Substitutions in a minibinder against ribosome-binding factor A

The target was ribosome-binding factor A from Bacteroidota.

Target sequence: MEESKRQKQVARLIQEEMTTLFQREGLSIVQGGMVSISKVAITPDLLEARIYLSFFKIEDPKALLAGIKEKTGELRGALGNKLRNQLRRIPELQFFLDDTLDHVQHMDDLFKRIKDNS

Starting binder sequence: EDVRTFPLPEGASEEDADAMLAFWVVNSPGEYRFDPPDGNRRTARVERDGKTRTLTFVVEDGKIVRYEVRLN

Folding the sequences together gives this model.
Amino acid sequence: MEESKRQKQVARLIQEEMTTLFQREGLSIVQGGMVSISKVAITPDLLEARIYLSFFKIEDPKALLAGIKEKTGELRGALGNKLRNQLRRIPELQFFLDDTLDHVQHMDDLFKRIKDNS
Amino acid sequence: EDVRTFPLPEGASEEDADAMLAFWVVNSPGEYRFDPPDGNRRTARVERDGKTRTLTFVVEDGKIVRYEVRLN
């Protein structure tokens, strides 16, 4: 099933606002490393948002992911307060680790560009 | 509110600062740039839809001792 225009719009809004929320709450830099939202996928019924997290230099990724999952209700509440005027219903949040090779390659490419004084 | 400062007394060396800034901009929506070096501060910015997000690492004695996040 292809994503609808609404699914893509909702996913984009959630990714942007969750990124902001993580930055405001100090969740983007933890344990001497970093956490980022690499992708958000919305189910076709618009009831669940699957949030994929990318980690950089995190010593215990499974423990950090579990800790973020424990905060799901708080994060959804904060997301709802921010997006209430844009979405009729805030989807339930599920968090996953995105450890794909694509993210490693993107980091390597961008890091090389930084060394050249972008 | 615009600026939040977080301590980072252990864990990250100055050598990691550029990689962490790169990680941050790759995963932030928007157009990015890296500021020129400014003493012991290293800064990246991301802008989207009129909003600017800024991450600055403050380095002392070869280590990142804190970071600042600016949101509008």

All structures and binding effects described here are model predictions, not experimental findings.

The first candidate was Ala12→Ile, and its predicted grip on the target tightened greatly. Ala12, in a binder loop, had made no lasting contact, whereas isoleucine packed against target Gly32. Glycine leaves the backbone exposed, and a larger nonpolar group probably covered it well. At a separate site, binder Asp2 gained a salt bridge to target Arg24. This candidate became the parent.

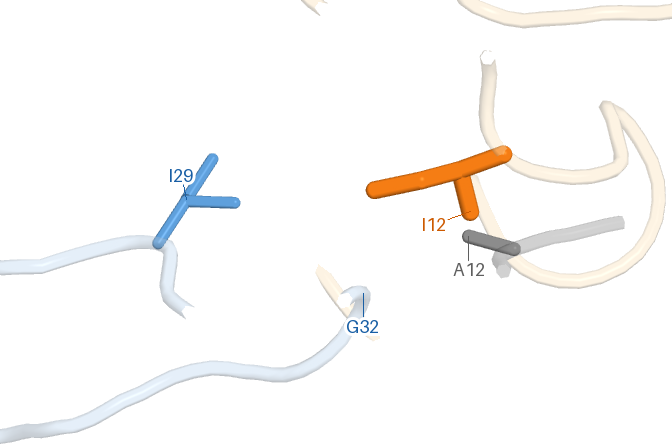
Ala12→Ile near target Ile29 and Gly32, with the old side chain gray, the new one orange and target residues blue. In every panel, a dashed line is a polar contact in that particular model; a bond that most other predictions lack is treated as absent in the text.

Ala19→Glu, in the binder's helix, was modelled to reduce binding relative to the parent. Glutamate kept alanine's contacts with target Phe56 and Phe111 and added a salt bridge to Lys57. Placing a charge beside two aromatic rings may have cost more than the bridge returned in this background. The parent was retained.

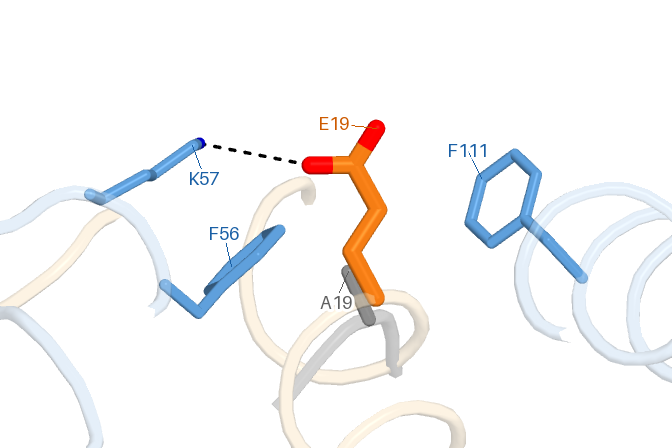
Ala19→Glu with target Phe56, Lys57 and Phe111.

In the computational screen, Leu55→Thr was predicted to weaken binding severely, and it was dropped. Leu55, in the binder's third strand, had only grazed target Met34, and threonine made no persistent contact. Yet binder Asp2 lost its hold on target Arg24, and binder Arg4 lost its hydrogen bond to that residue's backbone. This suggested that leucine helped position other parts of the binder.

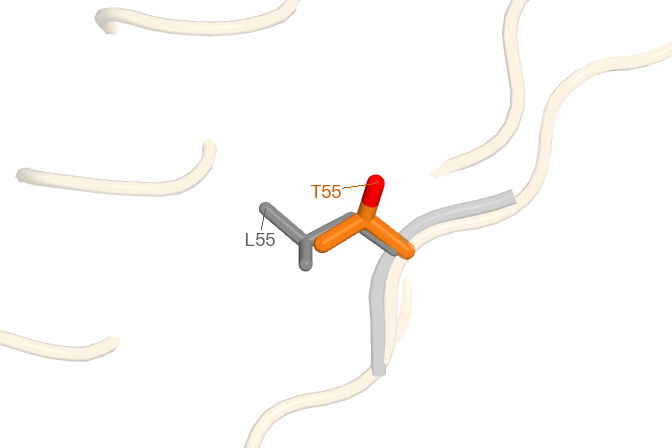
Leu55→Thr, with the old binder overlaid on the new pose and no target residue near enough to draw.

With Ile12→Lys, the predicted grip loosened. Lysine still lay against target Gly32 and added a hydrogen bond to its backbone, while binder Asp16 stopped packing against target Lys57. The site seemed to prefer a branched nonpolar group to a flexible charged one, even with the extra bond. Ile12 stayed.

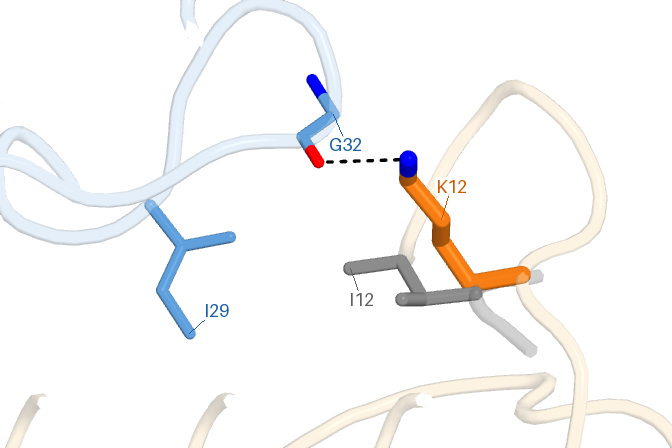
Ile12→Lys with target Ile29 and Gly32.

Tyr32→Phe did essentially nothing to computed binding. The binder's loop tyrosine had rested on target Leu110 and hydrogen-bonded to Arg113. Phenylalanine, which lacks the hydroxyl, maintained neither contact, so both appeared to contribute little. The parent kept its tyrosine.

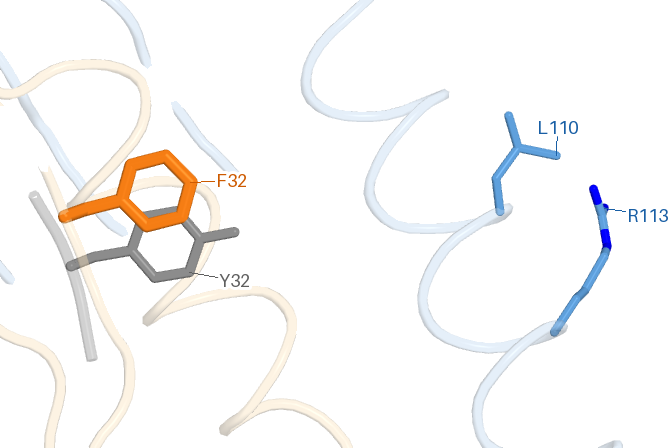
Tyr32→Phe with target Leu110 and Arg113.

Ala19→Glu + Phe34→Ala was predicted to strengthen binding, and the pair was carried forward. Glu19 again lay against target Phe56 and Phe111 and paired with Lys57. In a binder loop, Phe34 had packed on target Ile114, whereas alanine just brushed Asn117. Along the binder's helix, Met20, Leu21 and Val25 picked up contacts with target Gly33, Ile114 and Leu110, respectively. Since Glu19 alone had been unfavorable on the same parent, Ala34 seemed to make the difference, perhaps by letting the helix settle closer. It was not tried alone.

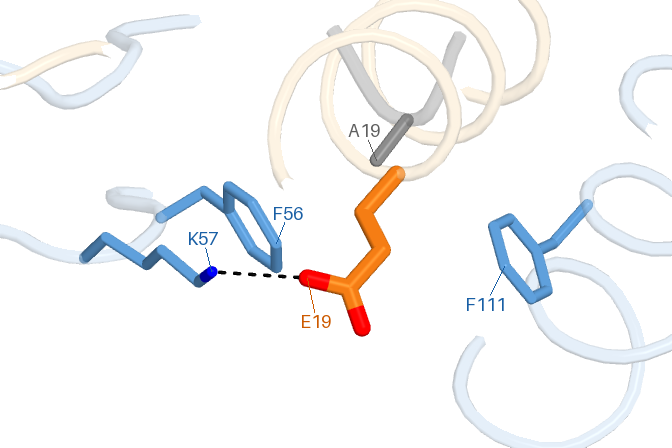
Ala19→Glu, from the paired substitution, with target Phe56, Lys57 and Phe111.

The modelled grip of the Glu19→Leu candidate neither tightened nor loosened appreciably. Leucine preserved the packing on target Phe56 and Phe111 but gave up the salt bridge to Lys57. A better nonpolar match to the rings may have offset the lost charge pair. Glu19 remained in the parent.

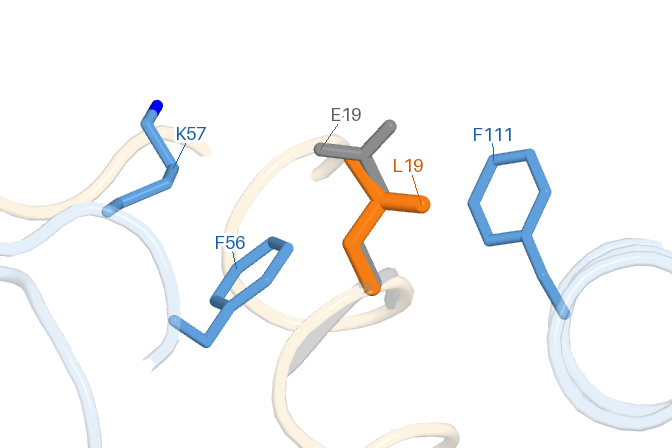
Glu19→Leu with target Phe56, Lys57 and Phe111.

Phe6→Asn reduced predicted binding and was discarded. In the binder's first strand, the phenyl ring had covered target Glu25 and Gly26, and the smaller, polar asparagine held on to neither. New contacts elsewhere, including binder Pro9 against target Gly32, apparently did not make up for losing that broad surface.

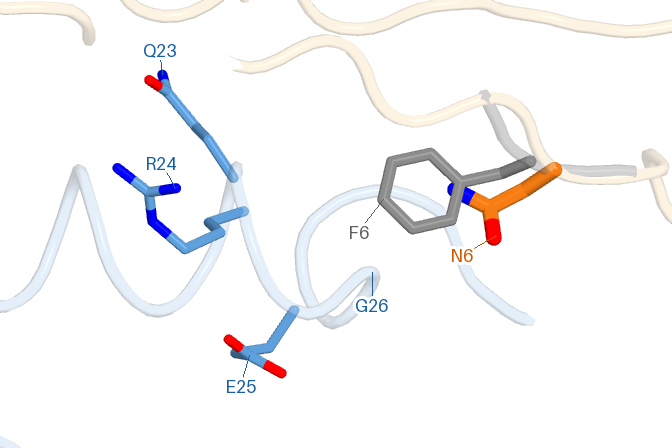
Phe6→Asn with target Gln23, Arg24, Glu25 and Gly26.

Asp16→Gly + Arg53→Ser was predicted to weaken binding sharply, leaving the parent in place. Asp16, in the binder's helix, had formed a salt bridge with target Lys57, which glycine scarcely reached. Arg53, in the third strand, had hydrogen-bonded to target Thr20 and Gln23, and serine was too short to do so. Glycine also tends to destabilize helices. With two polar links removed together, the loss could not be assigned to either.

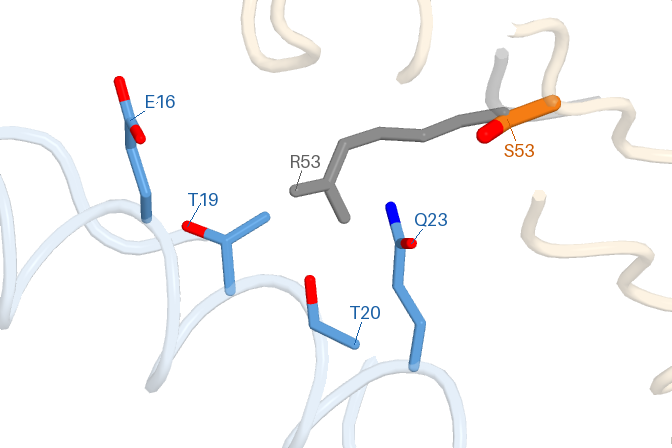
Arg53→Ser, from the paired substitution, with target Glu16, Thr19, Thr20 and Gln23.

Val26→Met tightened the predicted grip and gave a new parent. From the binder's helix, valine had contacted target His103 and Met107. Methionine kept both and reached His106 as well, although binder Tyr32 lost its packing on target Leu110. The longer, flexible side chain probably fitted this surface more fully, and methionine also suits a helix better than valine does.

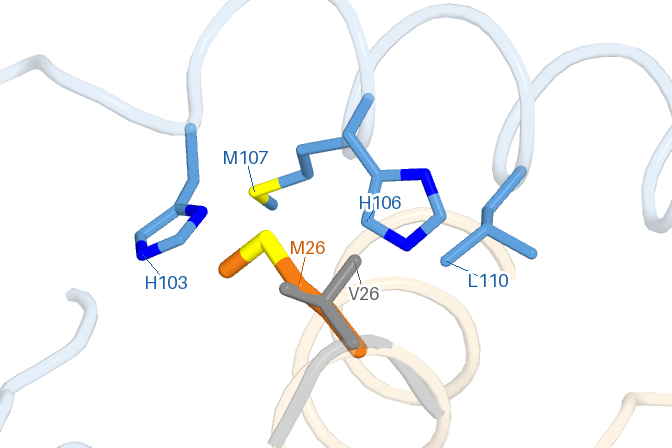
Val26→Met with target His103, His106, Met107 and Leu110.

Relative to that parent, Phe6→Met lowered computed binding, so Phe6 stayed. Methionine still touched target Gly26 but no longer covered Glu25. Taken with the asparagine result, this suggested that the site needed the breadth of a ring as well as nonpolar character.

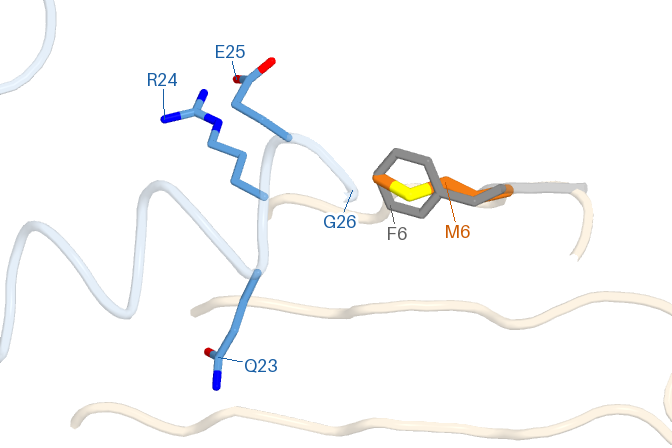
Phe6→Met with target Gln23, Arg24, Glu25 and Gly26.

The screen predicted weaker binding for Arg4→Glu + Asp18→Tyr, which was not adopted. Arg4, in the binder's first strand, had packed on target Arg24, hydrogen-bonded to its backbone and paired with Glu25. Glutamate made only marginal contact with Arg24, despite their opposite charges. In the binder's helix, Tyr18 kept aspartate's contacts with target Phe111, Ile114 and Lys115 and added a hydrogen bond to Ser118. Losing the arginine's interactions was a plausible cause, but neither substitution was tested separately.

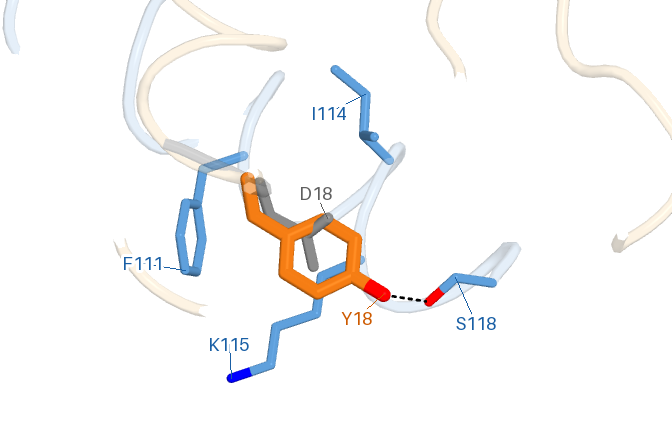
Asp18→Tyr, from the paired substitution, with target Phe111, Ile114, Lys115 and Ser118.

With Leu71→Thr, the modelled grip loosened drastically, and the parent was kept. Leu71, in the binder's fourth strand, had packed against target Arg24, while threonine only skimmed Gln23. Binder Arg4 also lost its bonds to the Arg24 backbone and to Glu25. Leucine probably covered the nonpolar stem of the target's arginine and steadied the polar contacts around it.

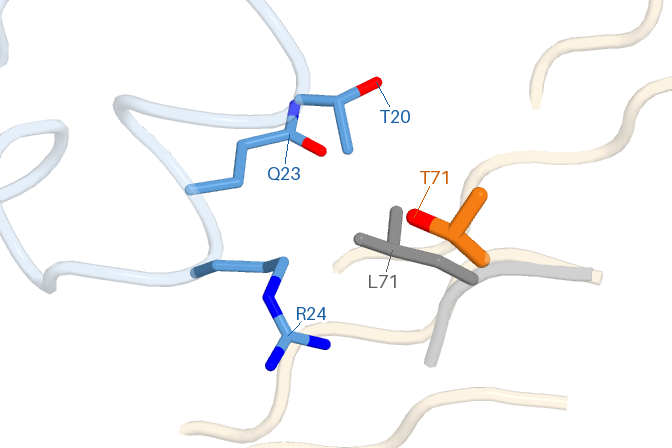
Leu71→Thr with target Thr20, Gln23 and Arg24.

Ser13→Pro improved predicted binding and was carried forward. Neither residue at this binder loop position made sustained contact with the target, so direct contacts did not explain the gain. Proline may have stiffened the loop between Ile12 and the helix. Farther away, binder Ala22 gained packing on target Met107, and the backbone of binder Tyr32 formed a hydrogen bond with target Arg113.

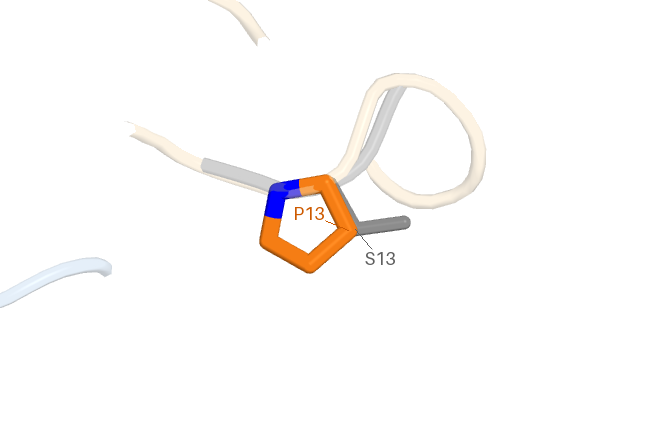
Ser13→Pro, with no target residue near enough to draw.

Glu19→Val was predicted to leave binding about unchanged, and the parent kept Glu19. Like leucine, valine contacted target Phe56 and Phe111 without the bridge to Lys57. In these Ala34 backgrounds, packing on the rings was the shared feature and the charge appeared optional.

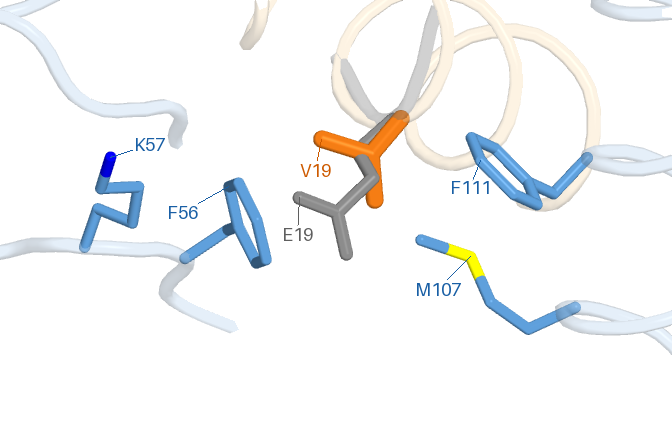
Glu19→Val with target Phe56, Lys57, Met107 and Phe111.

Leu55→Arg loosened the predicted grip markedly and was set aside. Arginine traded leucine's faint contact with target Met34 for an equally faint one with Gln23. As with threonine, binder Asp2 lost its contacts with target Arg24, and binder Arg4 lost its bond to the Arg24 backbone. The same disruption from a small polar residue and a long charged one pointed to a need for nonpolar support at position 55.

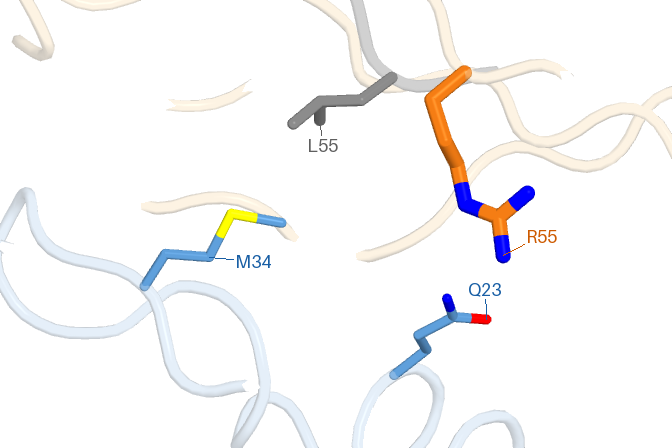
Leu55→Arg with target Gln23 and Met34.

The best design overall combined Ala12→Ile + Ser13→Pro + Ala19→Glu + Val26→Met + Phe34→Ala. It was predicted to bind far better than the starting binder, with a confidently modelled interface.

Final binder sequence: EDVRTFPLPEGIPEEDADEMLAFWVMNSPGEYRADPPDGNRRTARVERDGKTRTLTFVVEDGKIVRYEVRLN

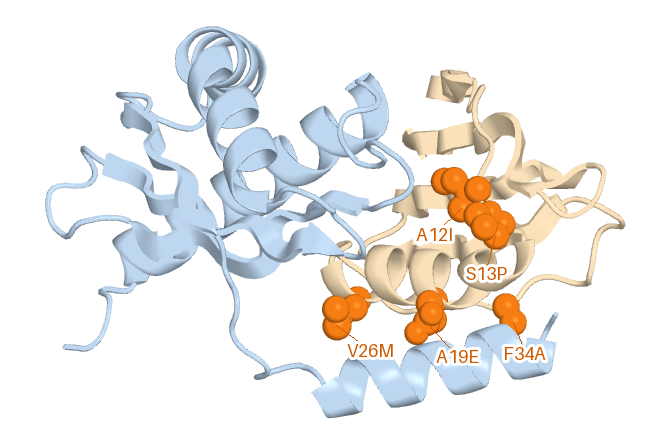
The final complex, with the target pale blue, the binder pale orange and side chains that differ from the start as orange spheres.

The predictions favored a largely nonpolar helix face laid across target Met34, Phe56, Met107, Leu110, Phe111 and Ile114. Binder Met20 and Phe23 made broad contacts there, though neither was varied, and a long, flexible side chain at position 26 extended the coverage to target His106. Binder position 19 accepted glutamate, leucine or valine once position 34 was small. In the binder's loop, the models preferred isoleucine at 12, against target Gly32, and proline at 13.

Around target Arg24 to Gly26, the predictions favored an aromatic ring at binder position 6 and leucine at 71, with Leu55 as apparent indirect support. Polar replacements at those positions were unfavorable. Binder Arg4, Asp16 and Arg53 also looked worth keeping for their salt bridges and hydrogen bonds, although the evidence came only from paired substitutions. Adding a charged side chain for one more polar bond, as with Lys12 or Glu19 on its own, was not enough to improve predicted binding.